Scientist: The target is a DeoR-family transcriptional repressor of the fructose operon from Pseudomonadota, possibly a single domain of it.

Target sequence: MAEYFIRQFNVDKLILNAASIDVDRGLICTSSPVNASVARAMIDVSNRVIVVADHSKFTKSSLSVITRIEDVGVIVTDAGARGIIETVPEKLRKKFVIAH

Starting minibinder: MLYLSSTMKKLYKKVWKDYLEPYKLEELEIEEIDDDDGVNIQVDKNGNIYEIDPKKIKKIKKK

Modelled complex:
């Protein structure tokens, strides 16, 4: 139901809450396949995707994949993620923004 | 029902300031605690806000 409704809007920006971000595999994940399907639909109709996740979400994931880090616009996180961001390939580091 | 952590509140405030301020939107009161079922928000080019998780819609409309 929500998936069909989402696809009818001309969306500019999506603020997406991630359950985990696996920086080693470059993946943004959610808790279930249903949540992943809804999130992908929202991404598909959005001009820009802004991910929010605090530092505790930077874990290896066995969850359902939403999308890749390279495919989102920016990831907003907190200062606790600084050490993990430094391990990210240089090409992807610019996607991360630390809220102060 | 989980409460939004102070860290997550800070992240949403930065998003509003950096990415949503041109729409002059009222900052939403978000009660959801950060997990993979957290709040996803869509904004159209006119600044209309849509929250897509039906379980959380009532909390977004409270101011």
């Amino acid at each position: 139901m929500a998936e069909y409704f989402i696809r009818q809007f001309n969306v500019d920006k999506l603020i997406l809450n991630a359950a985990s971000i696996d920086v080693d595999r470059g993946l943004i994940c959610t808790s279930s396949p249903v949540n992943a399907s809804v999130a992908r639909a929202m991404i598909d109709v959005s001009n820009r995707v802004i991910v929010v996740a605090d530092h505790s979400k930077f874990t290896k994931s066995s969850l359902s994949v939403i999308t890749r880090i390279e495919d989102v616009g920016v990831i907003v996180t907190d200062a606790g993620a600084r050490g993990i961001i430094e391990t990210v390939p240089e090409k992807l580091r610019k996607k991360f923004v630390i809220a102060h | 029902m989980l409460y939004l952590s102070s860290t997550m509140k800070k992240l949403y405030k930065k998003v509003w300031k950096d990415y949503l301020e041109p729409y002059k939107l009222e900052e939403l009161e978000i009660e959801e605690i950060d997990d993979d079922d957290g709040v996803n928000i869509q904004v159209d080019k006119n600044g209309n806000i849509y929250e897509i998780d039906p379980k959380k819609i009532k909390k977004i409309k409270k101011k």

Colleague: Every structure and binding outcome here is a model's prediction, not a measurement.

Scientist: Does Ile41→Thr in the binder give the target a stronger partner?

Colleague: Yes, a stronger one by prediction, so this mutant becomes the working design. Position 41 lies in the binder's first strand, and both residues make backbone hydrogen bonds with target Ile15 and rest against it. Threonine keeps the branched shape that suits a strand and, being smaller, may fit more easily. Nearby, binder Asp36 gains a backbone hydrogen bond to target Asn17, though some contacts elsewhere disappear.

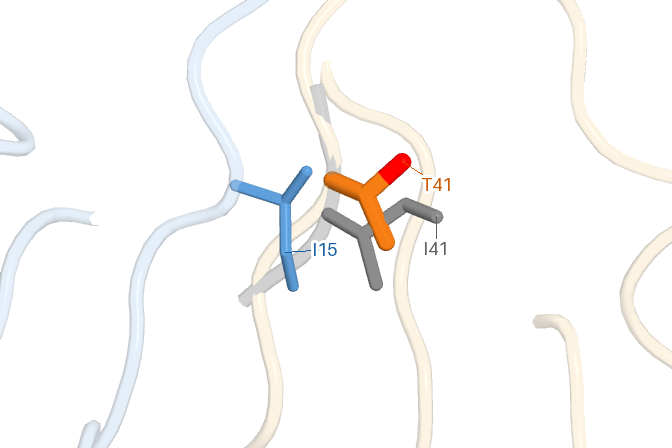
Ile41→Thr beside target Ile15, with the old side chain gray, the new one orange and target residues blue. The close-ups each come from a single predicted structure, whose polar contacts are dashed; only those that persist from model to model count as bonds in the text.

Scientist: Is the mutant with Lys10→Glu and Gln42→Arg an upgrade or a downgrade?

Colleague: A large predicted downgrade, with no reliable binding arrangement. Binder Lys10, in the first helix, only grazes target Ala99 and His100, while Gln42, in the first strand, lies against target Val11 and Met42. A charged arginine may suit that greasy patch poorly, but either substitution could be responsible.

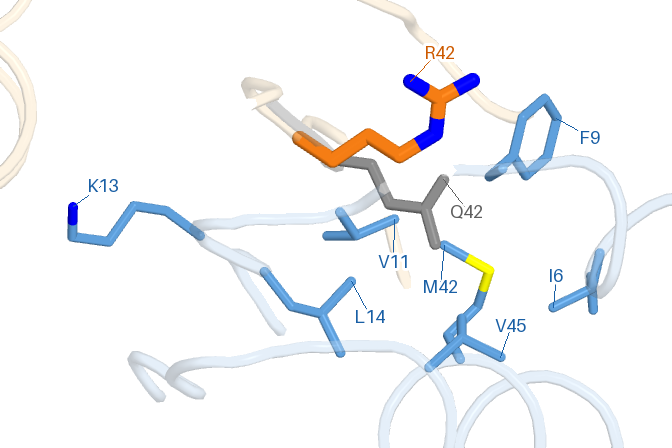
Gln42→Arg among target residues including Phe9, Val11 and Met42.

Scientist: Do Leu11→His and Lys45→Asn loosen the binder's hold?

Colleague: Yes, the predicted hold is much reduced, and the model cannot place the binder with confidence. Binder Leu11 nestles against target Val52, Ala53, Asp54 and Val76 through Asp78, where a polar ring may fit badly. Binder Lys45, in a loop, makes a backbone hydrogen bond with target Asn10 and lies along Val11 and Asp12. Asparagine lacks its reach and charge, so both substitutions are suspects.

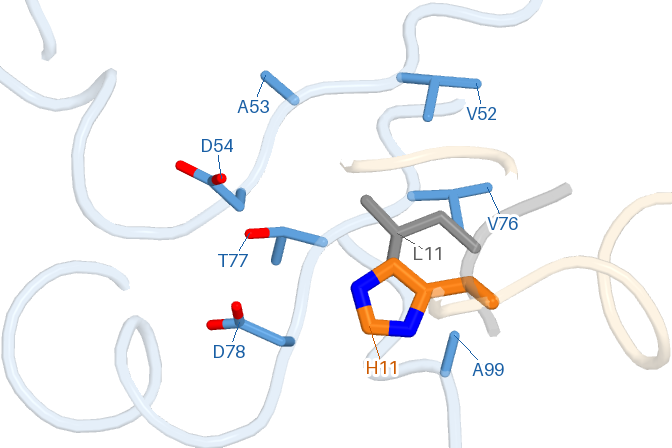
Leu11→His with target Val52, Asp54, Val76 and Thr77.

Scientist: Would Thr41→Phe with Val43→Glu make a stronger partner?

Colleague: No, a far weaker one in the prediction, without a dependable pose. Both binder positions pair backbone to backbone with the target, 41 with Ile15 and 43 with Asp12 and Lys13. A bulky ring could crowd that pairing, and glutamate favors strands less than valine does. Their effects cannot be separated here.

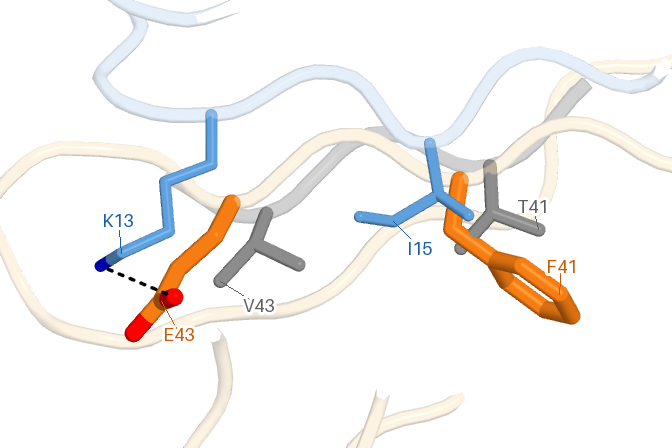
Thr41→Phe and Val43→Glu beside target Lys13 and Ile15.

Scientist: Upgrade or downgrade for Gly38→His with Val43→Gln?

Colleague: A steep computed downgrade, again with no trustworthy placement. Binder Gly38 sits in a loop, just brushing target Thr30 and Asn35, and histidine could restrict how that loop bends. Glutamine removes the branched valine from the strand pairing, which might also be costly.

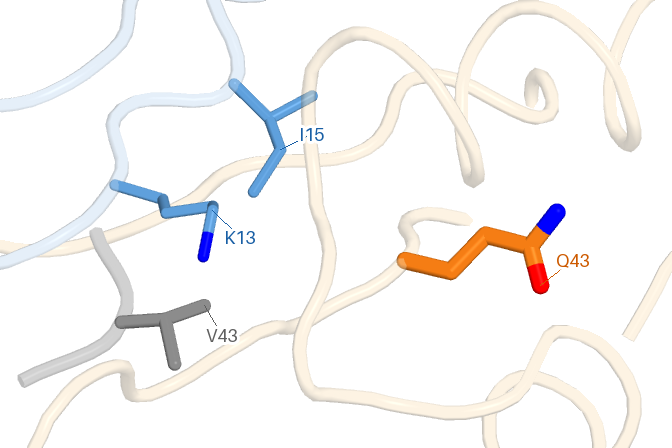
Val43→Gln, laid onto the earlier design's pose, near target Lys13 and Ile15.

Scientist: Does Lys10→Arg alone reduce the hold?

Colleague: No, the predicted hold is about the same, and the working design keeps lysine. Both side chains are long and positive, and both only skim target Ala99 and His100, so little changes at this edge of the interface.

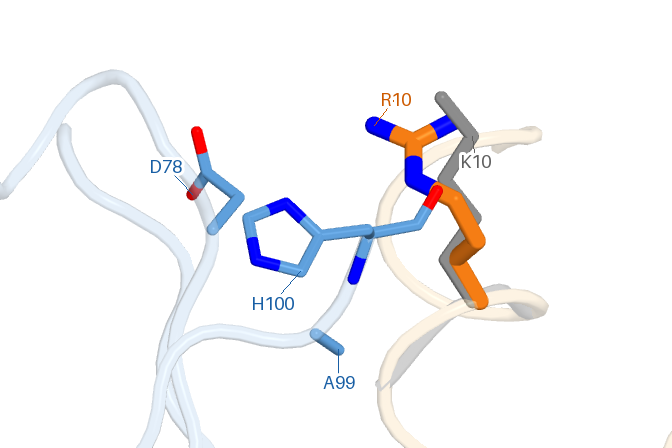
Lys10→Arg near target Asp78, Ala99 and His100.

Scientist: Do Val39→Thr and Thr41→Val give a stronger partner?

Colleague: Yes, a stronger predicted partner, and both enter the working design. Binder loop position 39 has only a glancing contact with target Asn17 either way. Val41 keeps the backbone bonds and packing with target Ile15, and swapping a hydroxyl for a methyl plausibly suits that nonpolar neighbor. Binder Met8 also gains contact with target Val52, and binder Lys10 settles against target Ala99 and His100. Neither substitution can take sole credit.

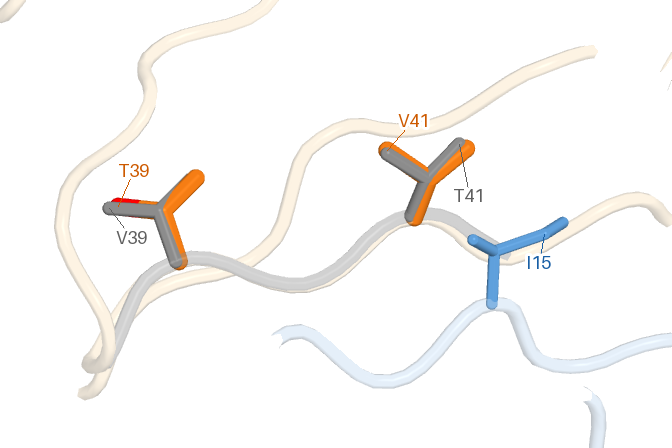
Thr41→Val and Val39→Thr, shown with target Ile15.

Scientist: Which way does the mutant with Leu11→Asn and Ile57→Val go?

Colleague: It is a major predicted downgrade, with no convincing pose. Asparagine puts a short polar group where binder Leu11 meets target Ala53 and Val76. Binder Ile57, in the third strand, leans on target Phe5, and valine has less reach. Either loss of nonpolar surface could matter.

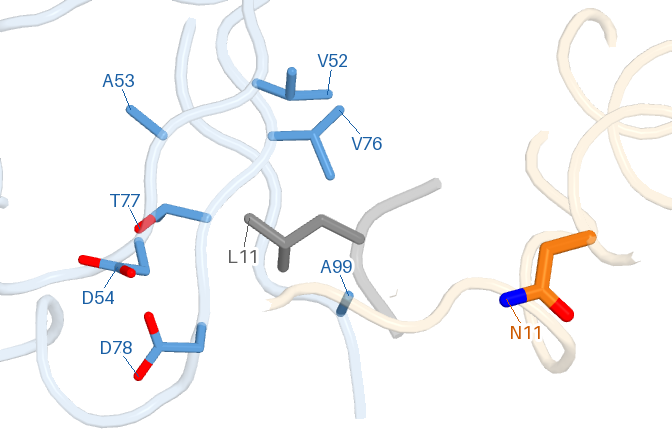
Leu11→Asn, laid onto the earlier design's pose, with target Ala53, Val76 and Thr77.

Scientist: Does Leu11→Ile by itself weaken the hold?

Colleague: Yes, the modelled hold is reduced, so leucine stays. Binder Ile11 retains target Asp54, Val76 and Thr77 and adds Val52, but gives up Ala53 and Asp78. Binder Lys10 also loses its packing against target Ala99 and His100. Isoleucine is just as greasy but branches closer to the backbone, which may seat the helix differently in this design.

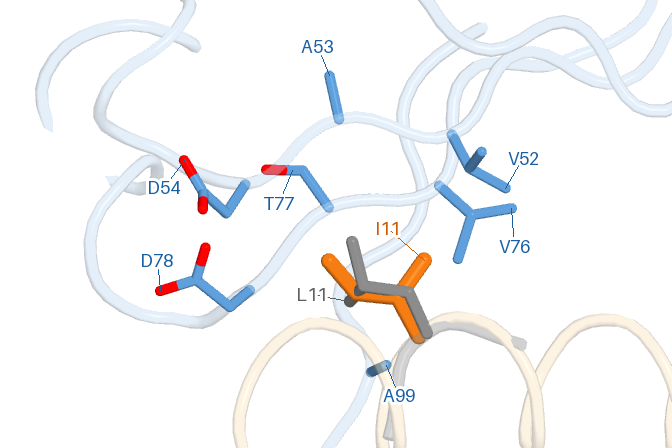
Leu11→Ile among target Val52, Ala53, Asp54, Val76, Thr77 and Asp78.

Scientist: Is the binder a stronger partner with Val43→Met and Ile52→Arg?

Colleague: No, it is predicted to be much weaker, and its position becomes uncertain. Binder Ile52, in the second strand, contacts target Ile6 and Met42, nonpolar helix residues that offer arginine's charge no partner. Methionine at binder position 43 is nonpolar but lacks valine's strand-favoring branch. Either could explain the result.

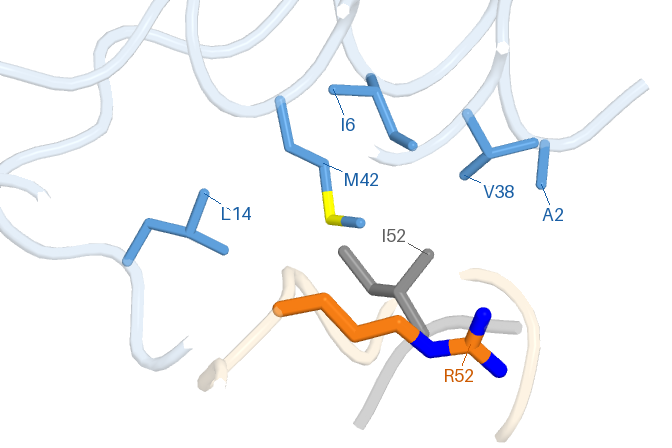
Ile52→Arg, laid onto the earlier design's pose, near target Ile6, Val38 and Met42.

Scientist: Are Asp37→Asn and Ile52→Val together an upgrade or a downgrade?

Colleague: A large downgrade in the prediction. Binder Asp37, in a loop, touches target Ala19 and hydrogen-bonds to Thr30 and Ser31. Asn37 trades all that for a backbone hydrogen bond to target Asn35, and binder Asp35 and Asp36 lose their bonds to target Asn17. Binder Val52 keeps target Met42 but loses Ile6. I infer that the carboxylate anchors the loop, though this mutant doesn't isolate it.

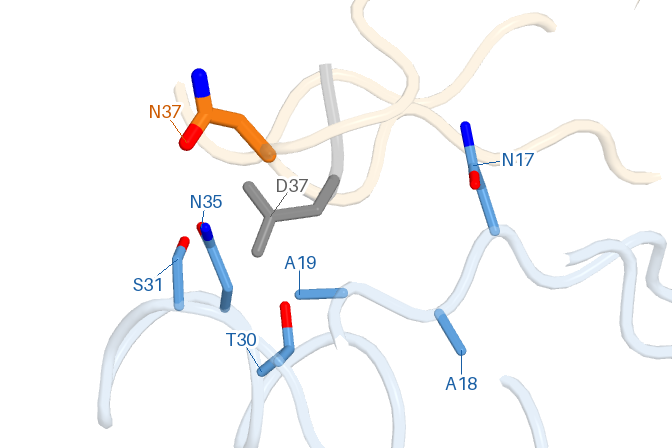
Asp37→Asn with target Asn17, Ala19, Thr30, Ser31 and Asn35.

Scientist: Does Lys14→Gln reduce the hold?

Colleague: Yes, the computed hold weakens. Position 14 in the binder's first helix still lies against target Val76 and Ala99, and glutamine even adds a hydrogen bond to the backbone of target His100. The contacts don't explain the decline, though losing the positive charge might contribute.

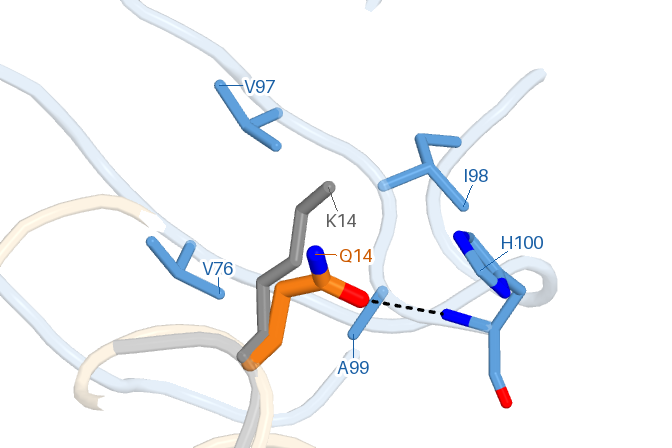
Lys14→Gln near target Val76, Ala99 and His100.

Scientist: Does combining Leu11→Ile with Ile52→Val give a stronger partner?

Colleague: Yes, stronger by prediction, and the working design takes both. Binder Ile11 again meets target Val52, Asp54, Val76 and Thr77, while binder Val52 keeps target Met42 and releases Ile6. In the binder's helix, Met8 gains target Ala53, and Val15 and Trp16 gain target Ile15 as Tyr12 loses it.

Isoleucine alone was unfavorable, so valine helps in its company, perhaps by letting the binder settle differently. Valine was never tried alone, but this result points to Asn37 as the likelier problem in the earlier pair.

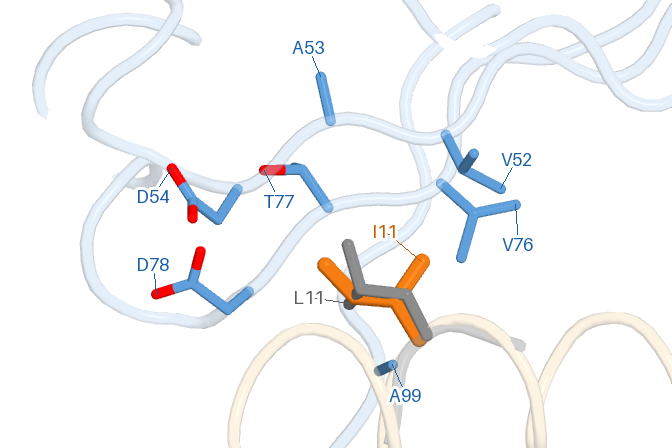
Leu11→Ile beside target Val52, Asp54, Val76 and Thr77.

Scientist: Is Asp36→Glu with Pro54→Ala a step up or down?

Colleague: A predicted step down. Binder Glu36 preserves the loop's backbone hydrogen bond to target Asn17. Binder Pro54, in another loop, rests on target Val34 and Val38, which alanine hardly reaches. Farther away, binder Tyr19 loses target Val76 and binder Leu20 loses target Ile15. The contacts cast suspicion on alanine, without clearing glutamate.

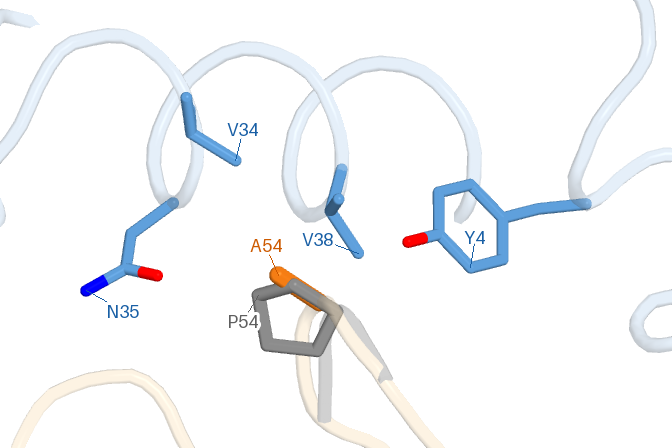
Pro54→Ala near target Val34, Asn35 and Val38.

Scientist: Does Pro54→Ala on its own loosen the hold?

Colleague: Yes, the predicted hold is looser, so this substitution is enough to do harm. Contact with target Val34 and Val38 again becomes marginal, and binder Tyr19 and Leu20 suffer the same losses. Proline's ring probably supplies both nonpolar surface and loop stiffness.

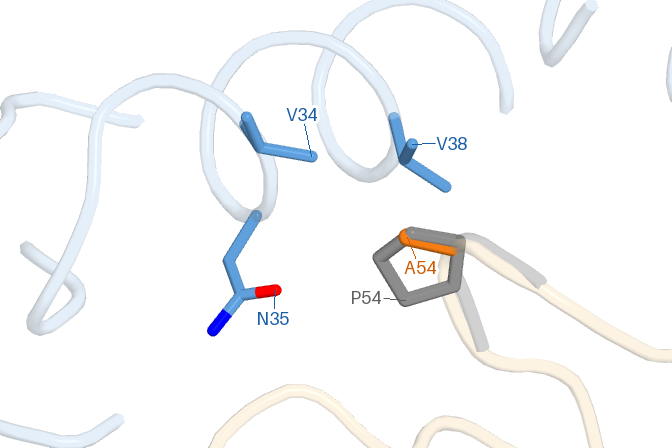
Pro54→Ala with target Val34, Asn35 and Val38.

Scientist: Would Gln42→Met with Pro54→Ala make a stronger partner?

Colleague: No, a weaker one in the model. Binder Met42 keeps target Val11 and Met42 and adds Phe9, a reasonable match for a nonpolar chain. But binder Ala54 still makes only faint contact with the target's valines, and the Tyr19 and Leu20 losses recur. Methionine does not make up for the missing proline, and its value alone is unknown.

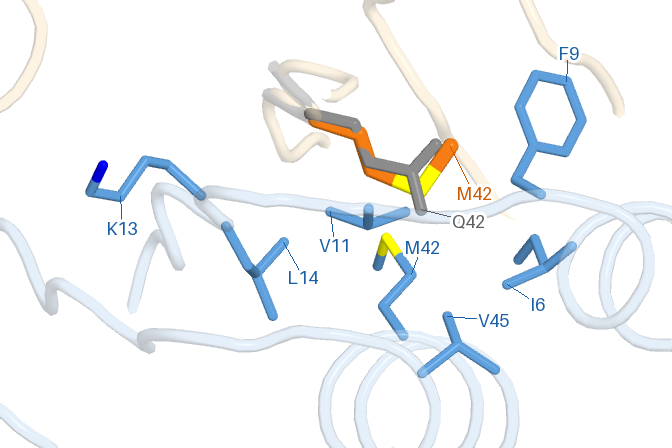
Gln42→Met among target residues including Phe9, Val11 and Met42.

Scientist: Which design comes out best overall?

Colleague: The one carrying Leu11→Ile, Val39→Thr, Ile41→Val and Ile52→Val. It is predicted to bind far better than the starting design, with a confidently modelled interface.

Final minibinder: MLYLSSTMKKIYKKVWKDYLEPYKLEELEIEEIDDDDGTNVQVDKNGNIYEVDPKKIKKIKKK

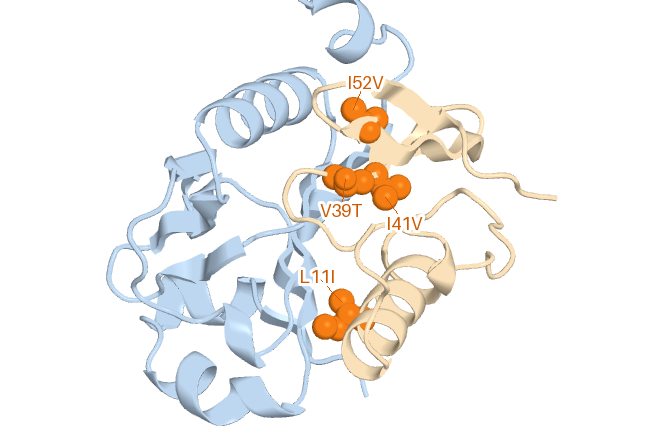
The final complex, with the target pale blue, the binder pale orange and side chains that differ from the start as orange spheres.

Scientist: What does this target want from a binder?

Colleague: The predictions favor a strand that pairs with the backbone of target Asp12, Lys13 and Ile15, with compact, branched side chains at binder positions 41 and 43. Alongside it, they favor a helix that lays nonpolar surface, from binder Met8, Ile11, Val15, Trp16 and Tyr19, over target Ile15, Ile50, Val52 and Val76. Lysine beats glutamine at binder position 14, while 10 accepts lysine or arginine.

They also favor binder Asp37 hydrogen-bonding to target Thr30 and Ser31, binder Pro54 against target Val34 and Val38, and a nonpolar residue at binder position 52 against target Met42. Positions 11 and 52 are best chosen together, since isoleucine at 11 was favored only with valine at 52.

The clearest things to avoid are alanine at binder position 54 and glutamine at 14. The predictions also warn against polar residues at 11, arginine at 42 or 52, asparagine at 37, a bulky ring at 41 and long side chains at 43, though each of those appeared only alongside another substitution.